Scientist: The binder covers a surface of helix, strand and loop residues on a Clostridium PemK/MazF family toxin, part of a type II toxin-antitoxin system.

The target sequence is: MKFKRNFYKGKVYKGDIFYANLGKRKQGSEQQGIRPVAILQNFGSSFVVAPMTSQVKNKMKVHTEIENSCLEKPSTILLEQITTIYRHQLSEKKGTLTNNEIKRLNRALVISLGLI

The starting minibinder, 70 residues long, is: SVKEIGREFIKEVKKAKSVEEMQKLKDKWKKILLAEIKKRKNRKERLKGIFDYLSVFHAFIITVFKFKNQ

Colleague: The structures and outcomes here are all model predictions, so experiments could tell a different story.

Scientist: How does F51A, in the binder's third helix, compare with the starting design in affinity?

Colleague: It is predicted to fall short. The binder's Phe51 rests against target Gln41 and Leu109, and its backbone hydrogen-bonds to Gln41. With alanine, no reliable bound arrangement emerges, suggesting that the ring helps seat the helix. The starting design remains the current lead.

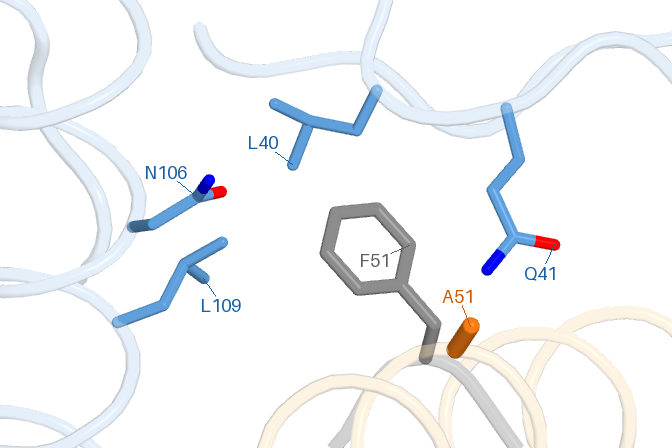
F51A near target Gln41 and Leu109, with the old side chain gray, the new one orange and target residues blue. These views use one predicted model apiece and draw its polar contacts as dashes; some don't hold up in repeat predictions, and the text doesn't count them.

Scientist: Could R43E, in the same helix, cost the binder some grip?

Colleague: No, the predicted grip tightens. The binder's Arg43 has no lasting partner, whereas glutamate forms a salt bridge with target Arg107 and touches Val110. Replacing a like charge with an opposite one probably outweighs the loss of a backbone hydrogen bond from binder Ser55 to target Gln41. R43E carries forward.

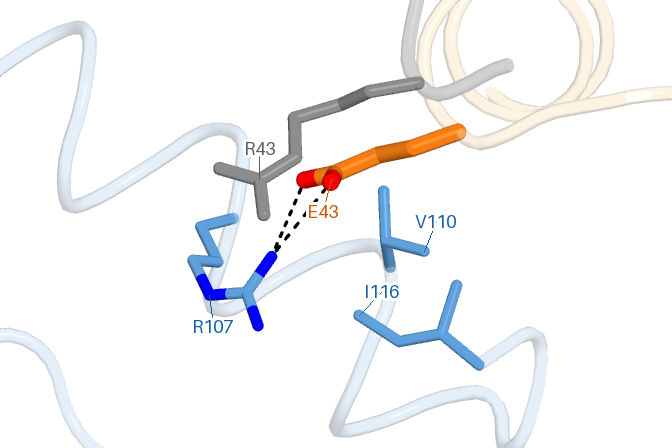
R43E with target Arg107, Val110 and Ile116.

Scientist: Tell me whether binding rises after L34K, in the second helix.

Colleague: No, predicted binding falls steeply. The binder's Leu34 lies against target Leu113, and the lysine mutant cannot be placed with confidence. A charge probably suits this greasy patch poorly.

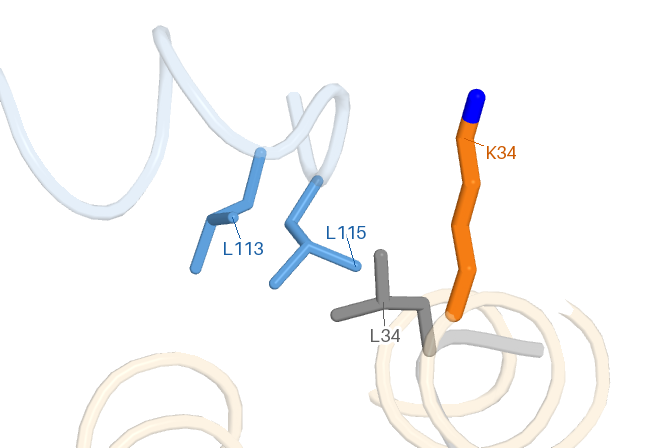
L34K overlaid on the earlier design's pose, with target Leu113 and Leu115.

Scientist: How does I37R, a turn further along, compare with the current lead?

Colleague: Its computed affinity falls far short. The binder's Ile37 has no persistent target contact in the current lead, yet arginine leaves the complex without a dependable pose. The contacts do not explain this loss.

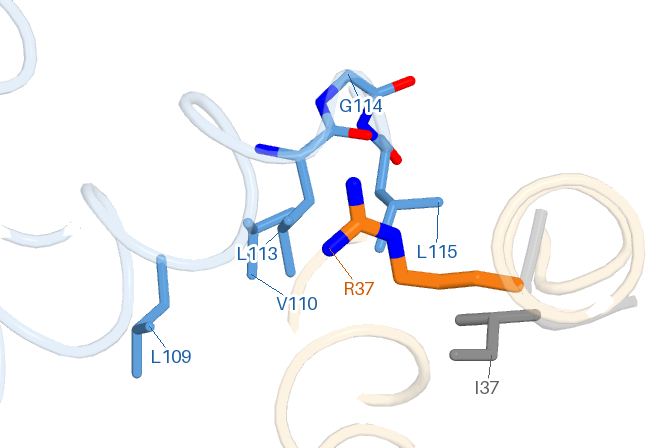
I37R overlaid on the earlier design's pose, with target Val110, Leu113 and Leu115.

Scientist: Could F57Y, in the third helix, loosen the hold?

Colleague: Yes, the modelled hold loosens. The binder's Phe57 only grazes target Ile82 and Thr83, and tyrosine makes no consistent contact. Its added hydroxyl apparently finds no partner, so phenylalanine stays.

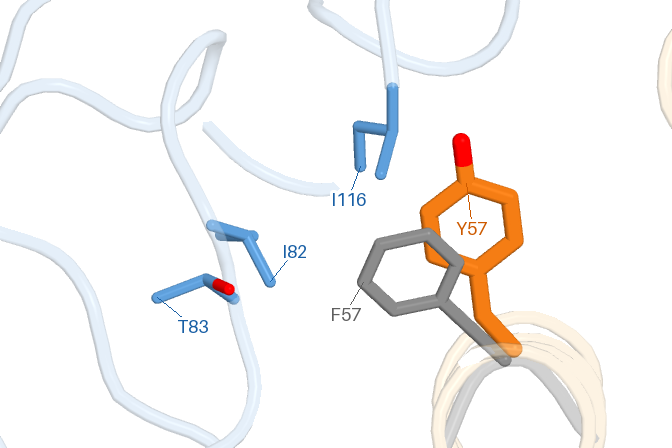
F57Y with target Ile82, Thr83 and Ile116.

Scientist: Does binding rise after I50V, also in the third helix?

Colleague: Yes, it is predicted to rise. The binder's Ile50 touches target Leu109, Val110 and Leu113. Valine keeps only Leu113, which binder Tyr53 now reaches too. The smaller side chain may let its neighbours settle better. I50V joins R43E in the current lead.

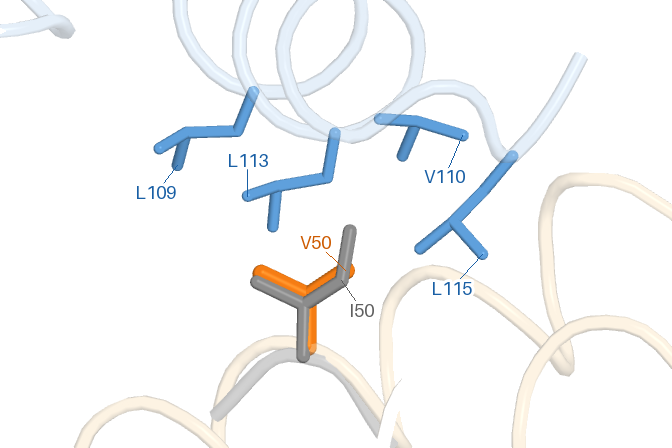
I50V with target Leu109, Val110 and Leu113.

Scientist: How does H58A, later in that helix, measure up?

Colleague: It trails far behind in predicted affinity. The binder's His58 nestles among target Phe43, Val48 and Thr84 and hydrogen-bonds to Ser46. Alanine retains only Phe43, and binder Leu54 loses target Ile82. A methyl group seems too little for this site.

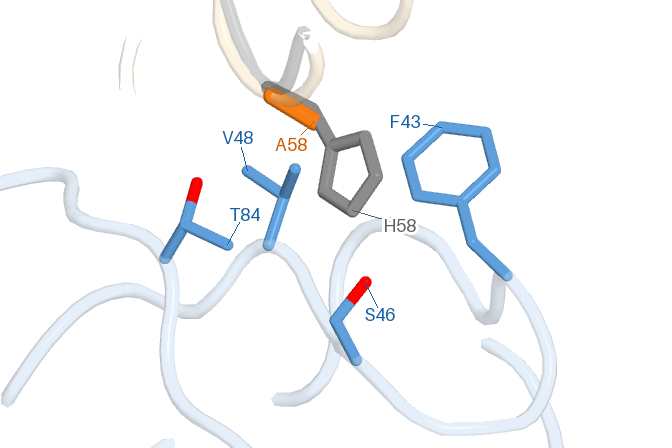
H58A with target Phe43, Ser46, Val48 and Thr84.

Scientist: Could L34Y cost some grip?

Colleague: Yes, the predicted grip loosens greatly. Tyrosine keeps leucine's contact with target Leu113 and adds Gly114, but its neighbours rearrange. Despite new contacts elsewhere, binder Ile37 and Lys38 lose target Leu115, and binder Glu43 loses target Ile116. Taken with the lysine mutant, this suggests a need for a nonpolar side chain of moderate size.

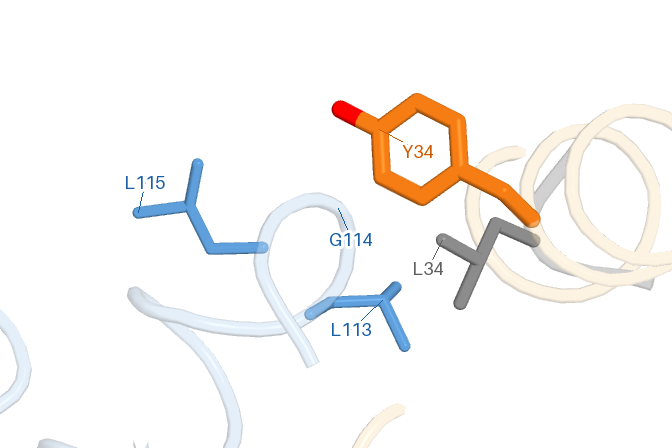
L34Y with target Leu113, Gly114 and Leu115.

Scientist: Tell me whether F51S raises binding.

Colleague: No, computed binding falls. Serine merely brushes target Gln41, without phenylalanine's packing or backbone hydrogen bond. Binder Leu34 replaces Lys38 against target Leu115, and binder Leu54 loses target Ile82. As with alanine, the missing ring is the likely cause.

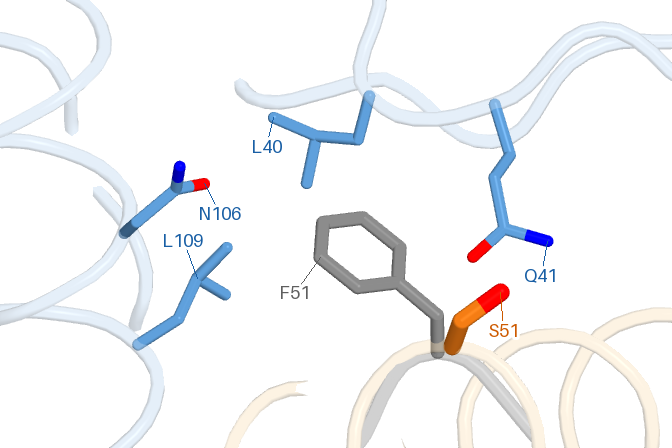
F51S with target Leu40, Gln41 and Leu109.

Scientist: How does H58L compare with the current lead?

Colleague: It is expected to bind far more weakly, and it has no convincing bound pose. Leucine offers bulk, but lacks histidine's flat ring and cannot hydrogen-bond to target Ser46. Either difference could matter.

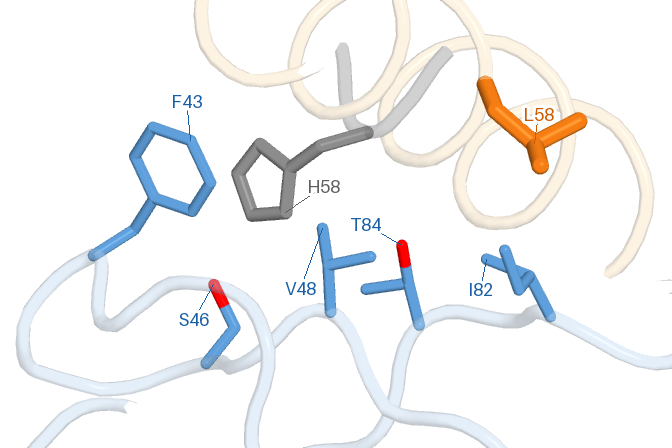
H58L overlaid on the earlier design's pose, with target Phe43, Ser46 and Val48.

Scientist: Might L54N, midway along the third helix, weaken the hold?

Colleague: Yes, the predicted hold weakens sharply. The binder's Leu54 sits against target Ile82, while the asparagine mutant's placement is uncertain. A polar amide is probably a poor replacement in this hydrophobic pairing.

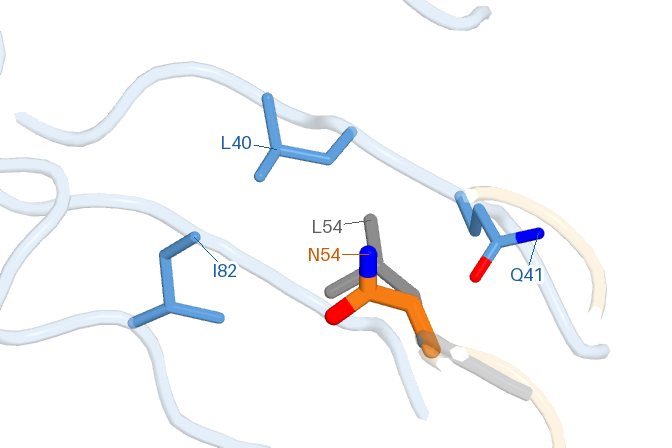
L54N overlaid on the earlier design's pose, with target Leu40, Gln41 and Ile82.

Scientist: Does binding rise with F51L?

Colleague: No, it is predicted to fall. Leucine preserves the backbone hydrogen bond to target Gln41 but not the packing against it, although binder Leu54 now touches that residue. Hydrophobicity alone seems not to replace the ring's broad face.

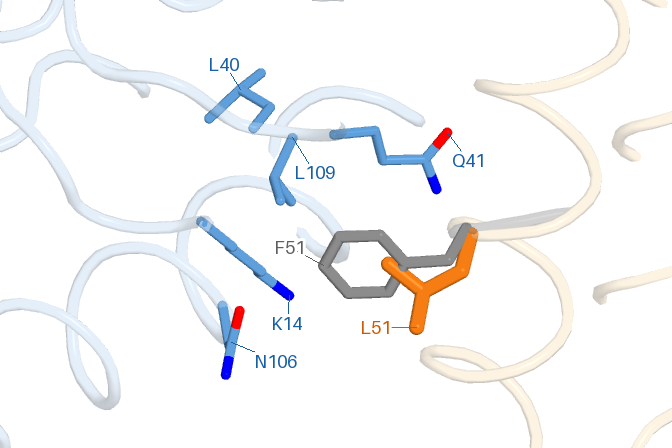
F51L with target Leu40, Gln41 and Leu109.

Scientist: How does I61D, toward the end of the third helix, compare in affinity?

Colleague: It is predicted to outperform the current lead. The binder's Ile61 simply leans on target Thr84. Aspartate keeps that contact and hydrogen-bonds to both the threonine's side chain and its backbone, which plausibly explains the gain. Binder Leu34 also picks up target Leu115. I61D is kept.

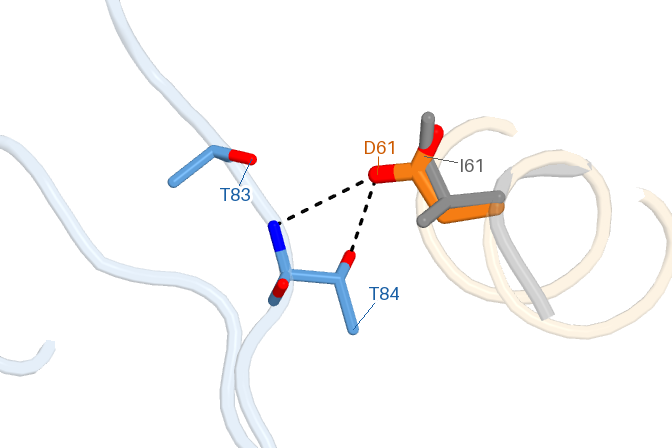
I61D with target Thr83 and Thr84.

Scientist: Could R46K, early in that helix, cost any grip?

Colleague: No, the modelled grip stays about as before. Like the binder's Arg46, lysine lies against target Leu115 and hydrogen-bonds to its backbone. Binder Val50 gains target Val110, while binder Asp61 loses its bond to the target's Thr84 backbone. The current lead keeps arginine.

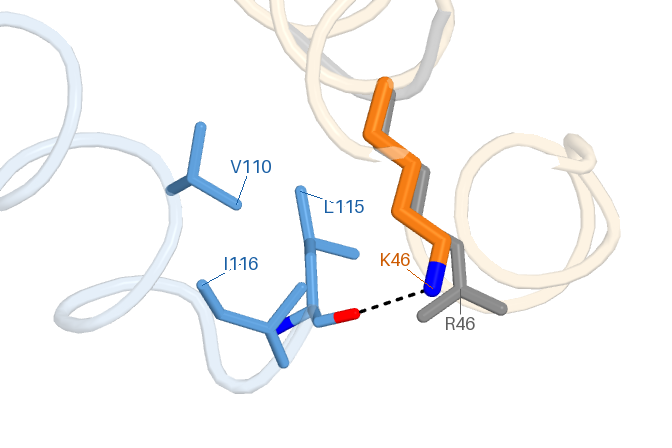
R46K with target Val110, Leu115 and Ile116.

Scientist: Tell me whether binding rises after H58I.

Colleague: No, predicted binding drops heavily. Isoleucine touches target Phe43, Val48 and Thr84 as histidine does, but loses the Ser46 hydrogen bond. Binder Leu54 shifts from target Ile82 to Val48, and binder Asp61 loses its bond to the target's Thr84 backbone. Nonpolar packing alone appears insufficient here.

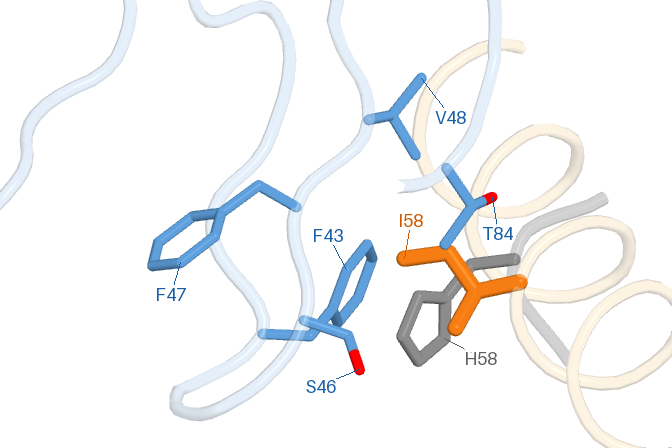
H58I with target Phe43, Ser46, Val48 and Thr84.

Scientist: How does H58W compare with the current lead?

Colleague: It matches it closely in computed affinity. Tryptophan keeps target Phe43, Val48 and the Ser46 hydrogen bond, though it gives up Thr84 and binder Leu54 loses target Ile82. A ring that can hydrogen-bond seems to be what alanine, leucine and isoleucine lack. Histidine stays.

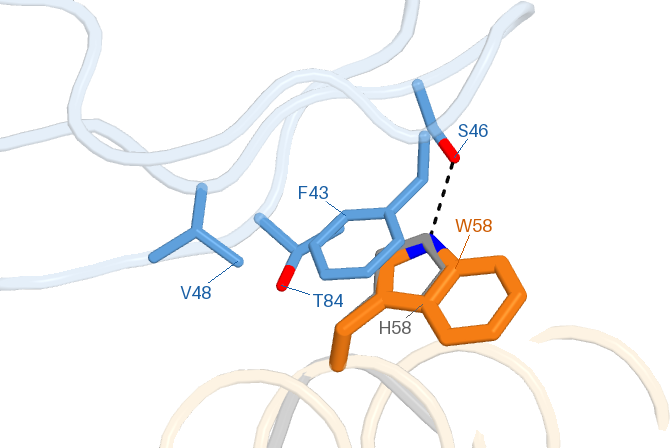
H58W with target Phe43, Ser46, Val48 and Thr84.

Scientist: Could R46M loosen the grip?

Colleague: No, the predicted grip is about the same. Methionine loses arginine's hydrogen bond to target Leu115 but lies against Val110, Leu115 and Ile116, while binder Glu43 loses target Ile116. Added packing may offset the missing bond. The substitution is not carried forward.

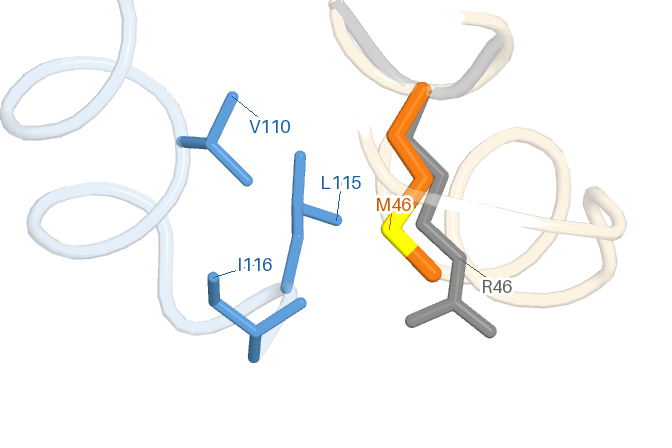
R46M with target Val110, Leu115 and Ile116.

Scientist: Which design is best overall?

Colleague: The one combining R43E, I50V and I61D. It is predicted to bind far better than the start, with a confidently modelled interface.

Its sequence is: SVKEIGREFIKEVKKAKSVEEMQKLKDKWKKILLAEIKKRKNEKERLKGVFDYLSVFHAFDITVFKFKNQ

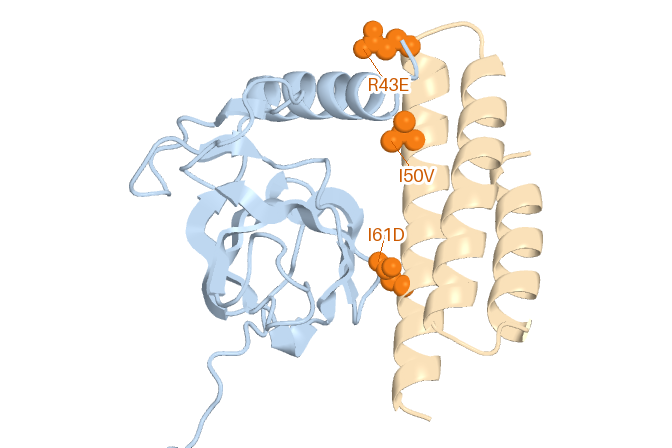
The final complex, with the target pale blue, the binder pale orange and the side chains changed by R43E, I50V and I61D as orange spheres.

Scientist: What does this target want from a binder, then?

Colleague: The predictions favor a hydrophobic core of contacts with well-placed polar partners. On the binder, that means Leu34 against target Leu113 and Leu115, a compact Val50 beside target Leu113, the Phe51 ring on target Gln41, and Leu54 on target Ile82. Binder position 58 does best with a ring that hydrogen-bonds to target Ser46, either histidine or tryptophan. Acidic side chains suit binder position 43, facing target Arg107, and position 61, facing target Thr84. Binder position 46 accepts arginine, lysine or methionine.

The substitutions predicted to weaken the binder, and so to avoid, are lysine or tyrosine at 34, arginine at 37, smaller nonaromatic side chains at 51, asparagine at 54, tyrosine at 57 and aliphatic side chains at 58.